Scientist: The target is a phage protein from Lancefieldella: MADFTFEVDGTTYELLYAEKRVEMAETAMGNKSIISVFTAQPTLRETKTIFAYGIRESGQSAWVNPTQAIELAGKYLQEHGYAQMIEAVSDSLMKDCGFLFR

The starting antibody Fv, numbered sequentially along each chain, is: VH: EVQLVESGPALVKPTQTLTLTCSFSGFSLSSYGVGFSWIRQPPGKALEWLALIIDYDDDEYITYSSSLKTRLTISKDTSKSQVVLTMTNMDPVDTATYYCARLKQLLYALSNFFDLWGRGTLVTVSS VL: QPVLTQPPSASGTPGQRVTISCSGSSSNSGGSVVSWYQQVPGTAPKLLIYGDILRPSGVPDRFSGSKSATSASLAISGLQSEDEADYYCAARESSDSFGQVFGGGTKLTVL

Here is the predicted structure of the unmutated complex.
Amino acid sequence: MADFTFEVDGTTYELLYAEKRVEMAETAMGNKSIISVFTAQPTLRETKTIFAYGIRESGQSAWVNPTQAIELAGKYLQEHGYAQMIEAVSDSLMKDCGFLFR
Amino acid sequence: EVQLVESGPALVKPTQTLTLTCSFSGFSLSSYGVGFSWIRQPPGKALEWLALIIDYDDDEYITYSSSLKTRLTISKDTSKSQVVLTMTNMDPVDTATYYCARLKQLLYALSNFFDLWGRGTLVTVSS
Amino acid sequence: QPVLTQPPSASGTPGQRVTISCSGSSSNSGGSVVSWYQQVPGTAPKLLIYGDILRPSGVPDRFSGSKSATSASLAISGLQSEDEADYYCAARESSDSFGQVFGGGTKLTVL
């Protein structure tokens, strides 16, 4: 299925929520359930964290490191706005982790 | 181009059954959180939601307006890219513009909203 | 069944800020999150706001949504003559149903 992608400084990134990345995002949010957080109107910080832990450079197998990922999430937010960030996270979580929301 | 187009009769006699078809194009149904709804608006009056059909998880859900549910049937044929509404026992008070709208559901706050609307089709119920 | 109450009319002059309220049932979690629609006379409704506060691409940022414990609001700043339209809020009928309910609508007049 076509994945969500975006560009920063000429580099293309995608969102992909592998199970381990979801766990890492939950830890980064203070051990909060990603399901509970996102379905209950998450804070800006929570939304950026969830977005960041899904970022991978297109065509690469390695994940973007957390510091760089947060910076990329911030740049995406500034360029595209919060509504687009929310939709991207929602769509990607449904695609990759639909079983968590049943 | 992403669009919804309503089609059906412009004139229906009292007691007849109305059948409306919404043809959709330009977007995929493979994503979660996409559904369709019928909404009507009598001339000069408020919008009234009628029915929806949505894929959620691996199941299809259908919901009707409680006041009209005995008269309504909604179905979807993905192979034809169509959603069909049937409304039985039409009455002059059912004269309205009938809209097809795409229902979007986001995990964010479990929000639902109609992000794409057809132009609407006026149905007049008169002898 | 939840009822969404809107004032039947609102008015303002160009450049002003106008607020339209939407109050209703808060007993169902599905009924608390609101979307807003603009309907220019003779046209189909258009989405302005969803998820209480989110603005879709293409909607001017002078439209904004907000939520309190008891109601949702649509604010239009820098009012323009083209904003003269009917405005509807909508919400989910209940947490156990995908059913929807619309408010009665607010006719906005730009003086």
């Amino acid at each position: 299925m076509a994945d969500f992608t975006f560009e920063v400084d000429g580099t293309t990134y995608e969102l992909l929520y592998a199970e381990k990345r979801v766990e890492m995002a939950e830890t980064a949010m203070g051990n909060k359930s990603i399901i509970s957080v996102f379905t209950a109107q998450p804070t800006l910080r929570e939304t950026k964290t969830i977005f960041a832990y899904g970022i991978r450079e297109s065509g690469q197998s390695a994940w973007v490191n957390p510091t760089q990922a947060i910076e990329l999430a911030g740049k995406y937010l500034q360029e595209h706005g919060y509504a687009q960030m929310i939709e991207a996270v929602s769509d990607s979580l449904m695609k990759d982790c639909g079983f968590l929301f049943r | 181009e992403v669009q919804l187009v309503e089609s059906g009769p412009a004139l229906v006699k009292p007691t007849q059954t109305l059948t409306l078809t919404c043809s959709f194009s330009g977007f995929s149904l493979s994503s979660y959180g996409v559904g369709f709804s019928w909404i009507r608006q009598p001339p000069g009056k408020a919008l009234e939601w009628l029915a929806l059909i949505i894929d959620y998880d691996d199941d299809e859900y259908i919901t009707y307006s409680s006041s009209l549910k005995t008269r309504l049937t909604i179905s979807k044929d993905t192979s034809k890219s169509q959603v069909v509404l049937t409304m039985t026992n039409m009455d002059p008070v059912d004269t309205a513009t009938y809209y097809c709208a795409r229902l979007k559901q986001l995990l964010y706050a479990l929000s639902n909203f109609f992000d794409l609307w057809g132009r609407g089709t006026l149905v007049t119920v008169s002898s | 069944q939840p009822v969404l109450t809107q004032p039947p009319s609102a008015s303002g002059t160009p450049g002003q800020r106008v607020t339209i309220s939407c109050s209703g049932s808060s007993s169902n979690s599905g009924g608390s999150v609101v979307s807003w629609y603009q309907q220019v006379p003779g046209t189909a409704p258009k989405l302005l706001i969803y998820g209480d506060i989110l603005r879709p691409s293409g909607v001017p940022d002078r439209f904004s949504g907000s939520k309190s414990a008891t109601s949702a609001s649509l604010a239009i700043s820098g009012l323009q003559s083209e904003d003269e339209a009917d405005y509807y809020c909508a919400a989910r009928e209940s947490s156990d149903s995908f059913g929807q309910v619309f408010g009665g609508g607010t006719k906005l007049t730009v003086l």

All structures and effects here come from computation, not experiment.

What does VH Y32W + VH L110A do in the first round?

Colleague: It scores below the start. VH Y32 lay against target M94 and VH L110 against target T39. With one enlarged and the other shortened, no reliable pose emerges, and either could be responsible.

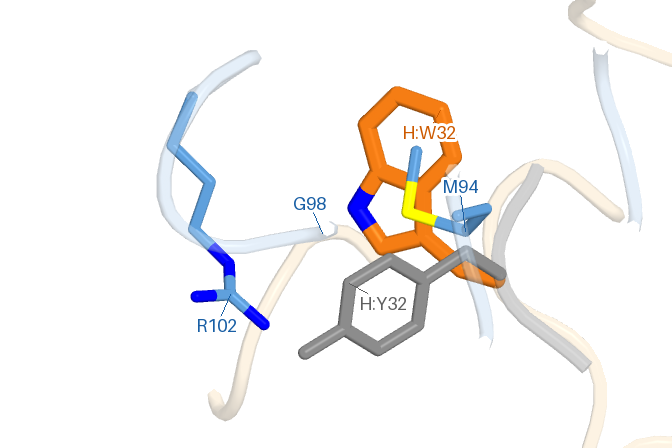
VH Y32W near target M94, G98 and R102, with the old side chain gray, the new orange and the target blue. These views use one predicted model apiece and draw its polar contacts as dashes; a bond that most other predictions lack is treated as absent in the text.

Scientist: And VH S30R + VL D52E?

Colleague: That is far inferior by the score. VH S30 only grazed target M1, while VL D52 hydrogen-bonded to target Q41. Glutamate's extra length might spoil that bond, but the binder's placement is too uncertain to tell.

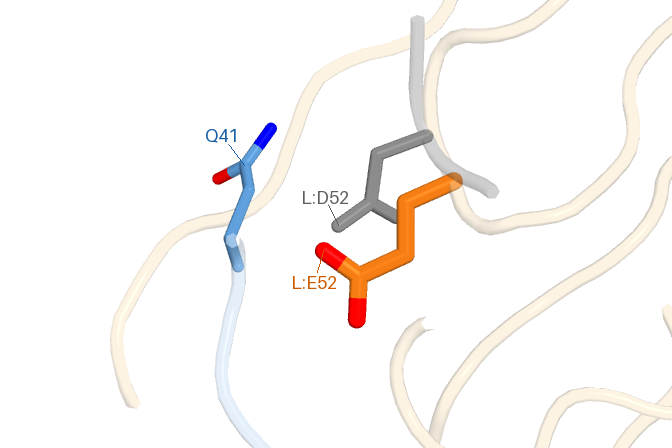
VL D52E beside target Q41.

Scientist: What about VH Y108T alone?

Colleague: It is predicted to be strongly deleterious. This CDR-H3 tyrosine rested against target F38, Q41, P42 and I86, and without it there is no trustworthy pose. Threonine is probably too small to cover that largely nonpolar patch.

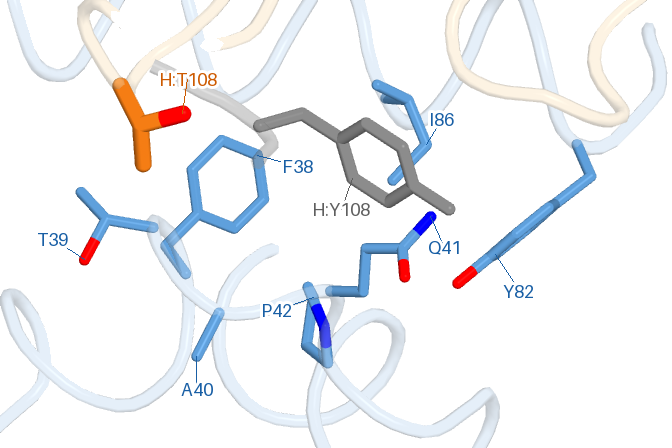
VH Y108T overlaid on the earlier pose, near target F38, P42 and I86.

Scientist: How about VH Y108H + VL Y50L?

Colleague: The pair scores far below the start, with no dependable pose. Histidine offers that same patch a smaller, more polar ring, and leucine cannot make the hydrogen bond from framework residue VL Y50 to target E87. Either loss could matter.

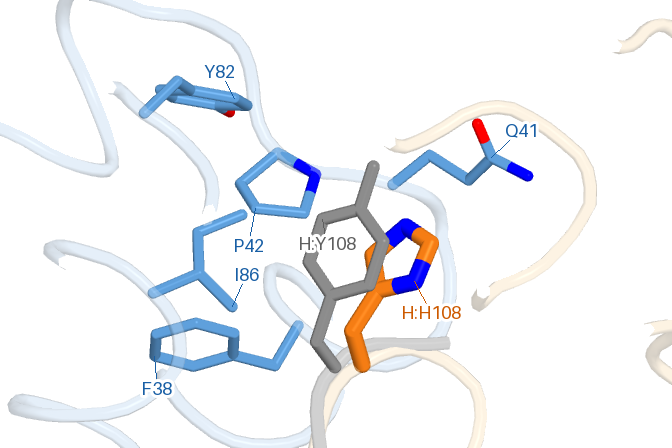
VH Y108H near target F38, P42 and I86.

Scientist: Next, VH Q105F + VH A109P?

Colleague: Far inferior by the score, and the complex is left uncertain. VH Q105 merely brushed target M94, but VH A109 made a backbone-to-backbone hydrogen bond with target F38. Proline lacks an amide hydrogen and restricts the loop, so it is the likelier cause.

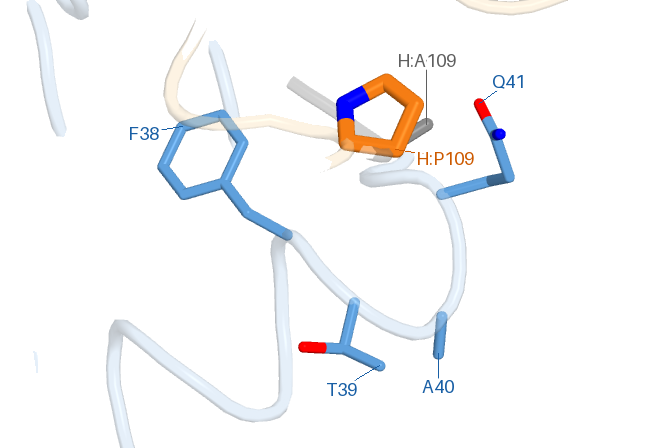
VH A109P beside target F38 and Q41.

Scientist: What happens with VH D57Q + VH L107H?

Colleague: They are predicted to be highly deleterious. VH D57 formed a salt bridge with target R102, and VH L107 nestled among target F38, L93, M94 and F101. Polar histidine plausibly suits that hydrophobic pocket poorly, though no reliable pose shows it.

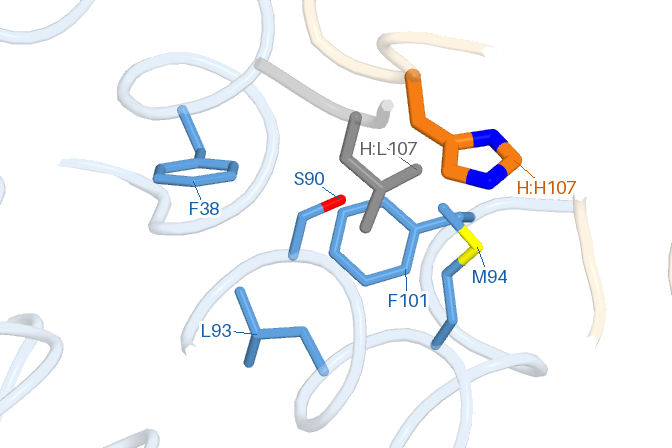
VH L107H overlaid on the earlier pose, among target F38, L93, M94 and F101.

Scientist: And VH D57N by itself?

Colleague: It scores above the start and becomes the best design so far. This CDR-H2 residue gives up its salt bridge but still rests on target R102, and now hydrogen-bonds to the backbone of target G98. Unlike aspartate, asparagine can donate to a carbonyl, which may explain the gain, even though VH K104 loses its salt bridge to target D91.

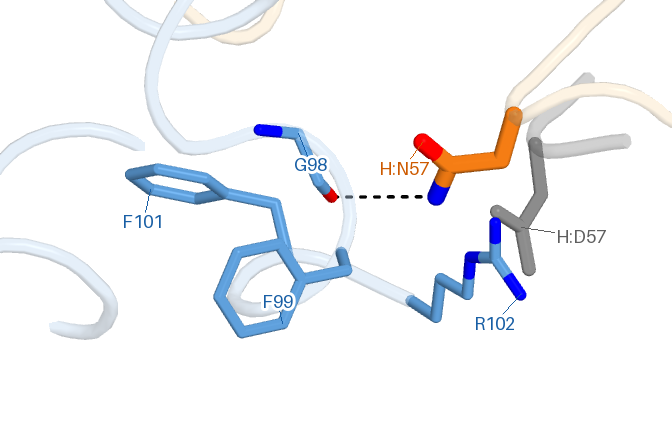
VH D57N near target G98 and R102.

Scientist: Building on that, VH G33L + VL D52N?

Colleague: They score below the best design so far. VH G33 skimmed target M94 and VL D52 bonded to target Q41, but neither replacement keeps a steady contact. The bond from VH N57 to target G98 also disappears, perhaps because the added bulk shifts neighboring loops.

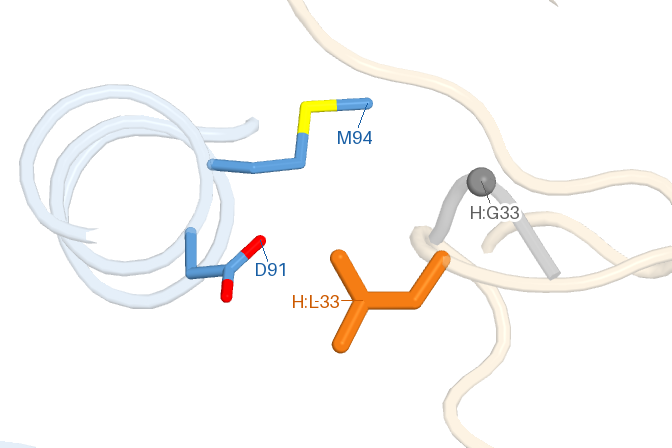
VH G33L near target D91 and M94.

Scientist: What of VH L106F + VH L107W?

Colleague: That is predicted to be strongly deleterious, with no settled pose. VH L106 lay along target E87 and S90, next to VH L107 in its pocket. Both replacements are hydrophobic, so size or shape is the likely problem.

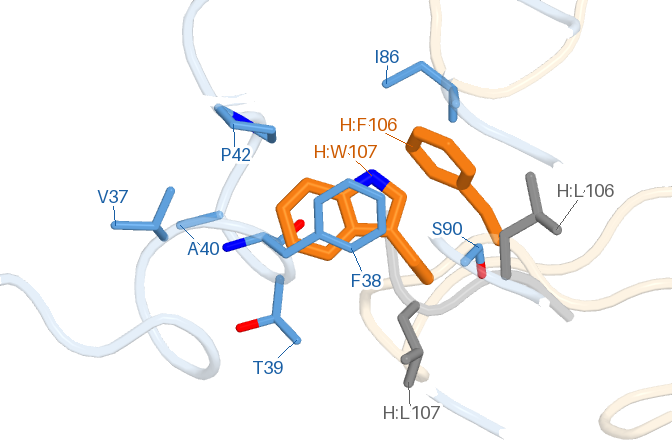
VH L106F + VH L107W overlaid on the earlier pose, near target F38, I86 and S90.

Scientist: Then VH L110H + VL R55L?

Colleague: The pair is inferior by the score. Histidine touches target T39 as leucine did, VL position 55 still just grazes target A83, and VH K104 regains its salt bridge. These contacts don't explain the decline.

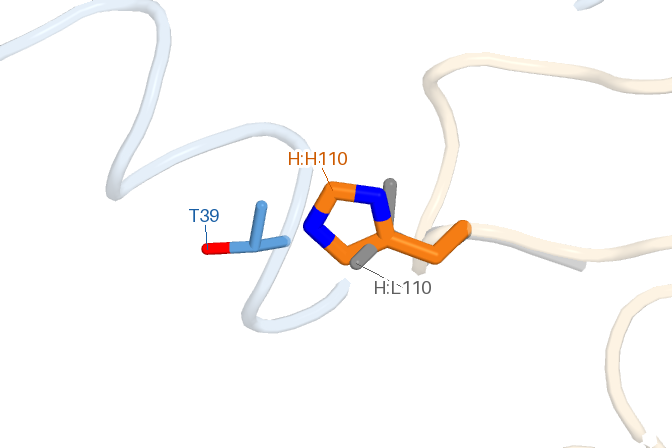
VH L110H beside target T39.

Scientist: How does VH N57D + VL I53N fare?

Colleague: It scores below the best design so far. The restored aspartate loses the bond to target G98 and hardly reaches target R102, while VL Y50 no longer packs against target E87. VL position 53 has no steady contact either way. This fits a preference for asparagine at VH 57, though both substitutions may contribute.

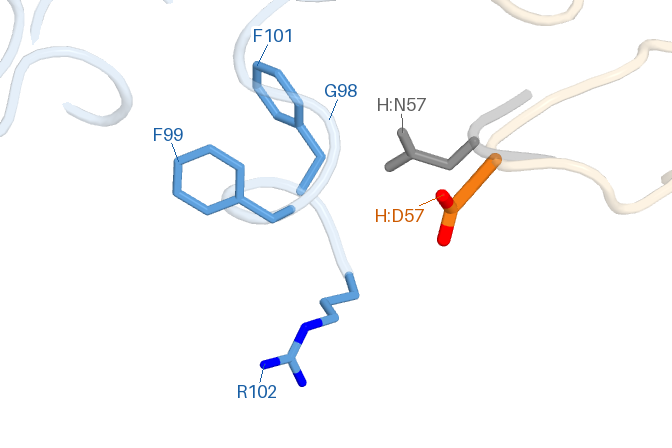
VH N57D near target G98 and R102.

Scientist: And VH L107Y + VH Y108M?

Colleague: Far inferior by the score, with no credible placement. Tyrosine brings bulk and a hydroxyl to the leucine's pocket, while methionine removes the ring that covered target F38, P42 and I86. Both could hurt.

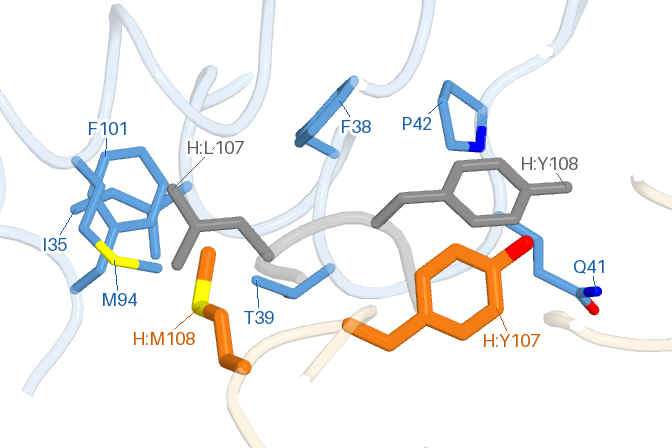
VH L107Y + VH Y108M overlaid on the earlier pose, near target F38, P42 and M94.

Scientist: What about VH Y32S + VH A109G?

Colleague: They score far below the best design so far and give no reliable pose. Serine removes the ring that met target M94. Glycine could still bond to the backbone of target F38, but has no side chain to rest on target Q41 and may loosen the loop.

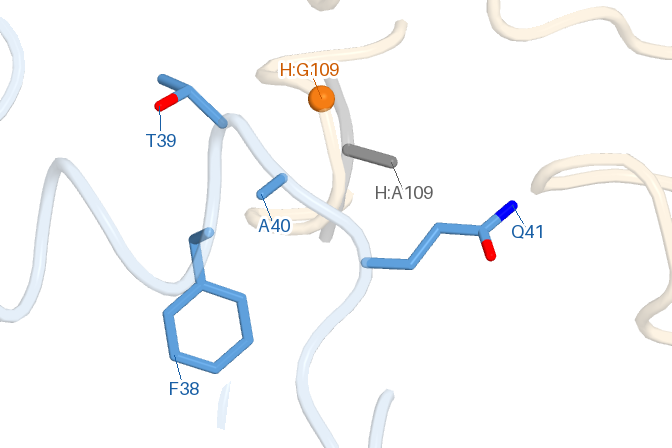
VH A109G beside target F38 and Q41.

Scientist: Next, VH Q105F + VL S29I?

Colleague: That is far superior by the score, and both substitutions are carried forward. Phenylalanine only brushes target M94, as glutamine did, and VL position 29 has no steady contact before or after. Elsewhere, VH Y56 gains a hydrogen bond to the backbone of target F101, while VL Y50 loses packing against target E87. The effect may be indirect, and neither substitution can be credited alone. It does strengthen the suspicion against the earlier proline.

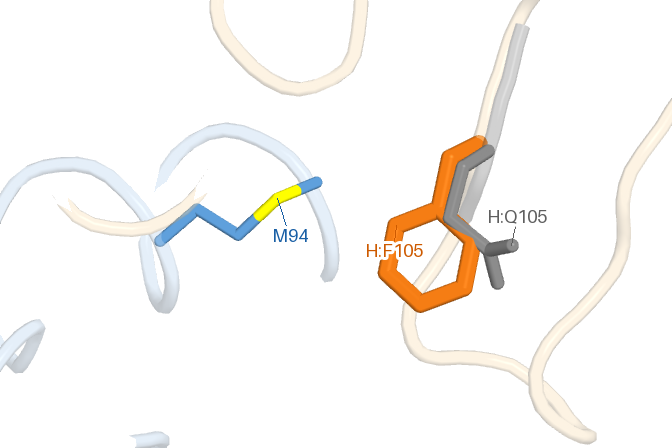
VH Q105F beside target M94.

Scientist: And VH S31T + VH A109R?

Colleague: They are predicted to be beneficial, and both stay. VH position 31 makes no steady contact either way. Arginine keeps the backbone bond to target F38 and the packing on target Q41, and adds a hydrogen bond to Q41. That plausibly helps, although VL D52 and VH Y108 lose their contacts with Q41, and VH Y56 loses its new bond.

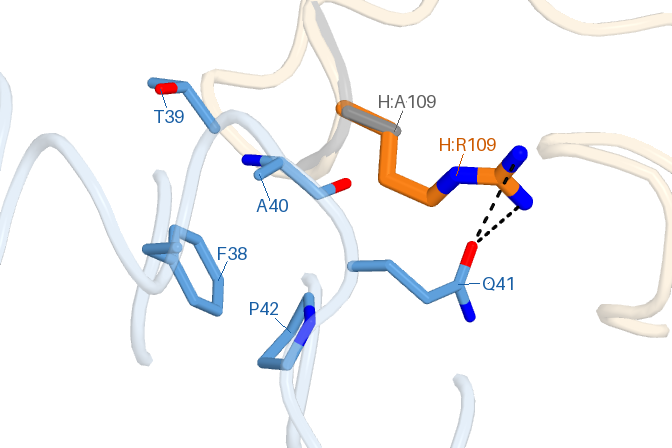
VH A109R near target F38 and Q41.

Scientist: Which design is best overall?

Colleague: The one carrying VH S31T + VH D57N + VH Q105F + VH A109R + VL S29I. It scores far above the start, with a confidently modelled interface in which VH F105 packs against target M94, and VH Y56 and N57 against target F101.

Its sequence is: VH: EVQLVESGPALVKPTQTLTLTCSFSGFSLSTYGVGFSWIRQPPGKALEWLALIIDYNDDEYITYSSSLKTRLTISKDTSKSQVVLTMTNMDPVDTATYYCARLKFLLYRLSNFFDLWGRGTLVTVSS VL: QPVLTQPPSASGTPGQRVTISCSGSSSNIGGSVVSWYQQVPGTAPKLLIYGDILRPSGVPDRFSGSKSATSASLAISGLQSEDEADYYCAARESSDSFGQVFGGGTKLTVL

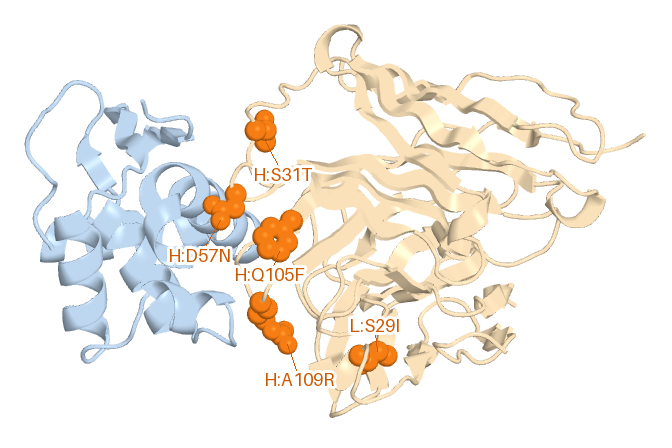
The final complex, with the target pale blue, the binder pale orange and substituted side chains as orange spheres.

Scientist: So what does this target want from a binder?

Colleague: The predictions favor a hydrophobic CDR-H3 fitted to the target's helices. That means leucine at VH 107 for the pocket of target F38, L93, M94 and F101, tyrosine at VH 108 over target F38, P42 and I86, and flanking leucines at VH 106 and 110. VH 109 should keep its backbone bond to target F38, with arginine also engaging target Q41.

Around that core, they favor asparagine over aspartate at VH 57, aromatic rings at VH 32 and 105 near target M94, and polar partners for the target's acids: VH K104 for D91 and VL Y50 for E87. They argue against shrinking VH 108, bulky or polar rings at VH 107, and proline or glycine at VH 109, though only VH Y108T isolates one of these penalties.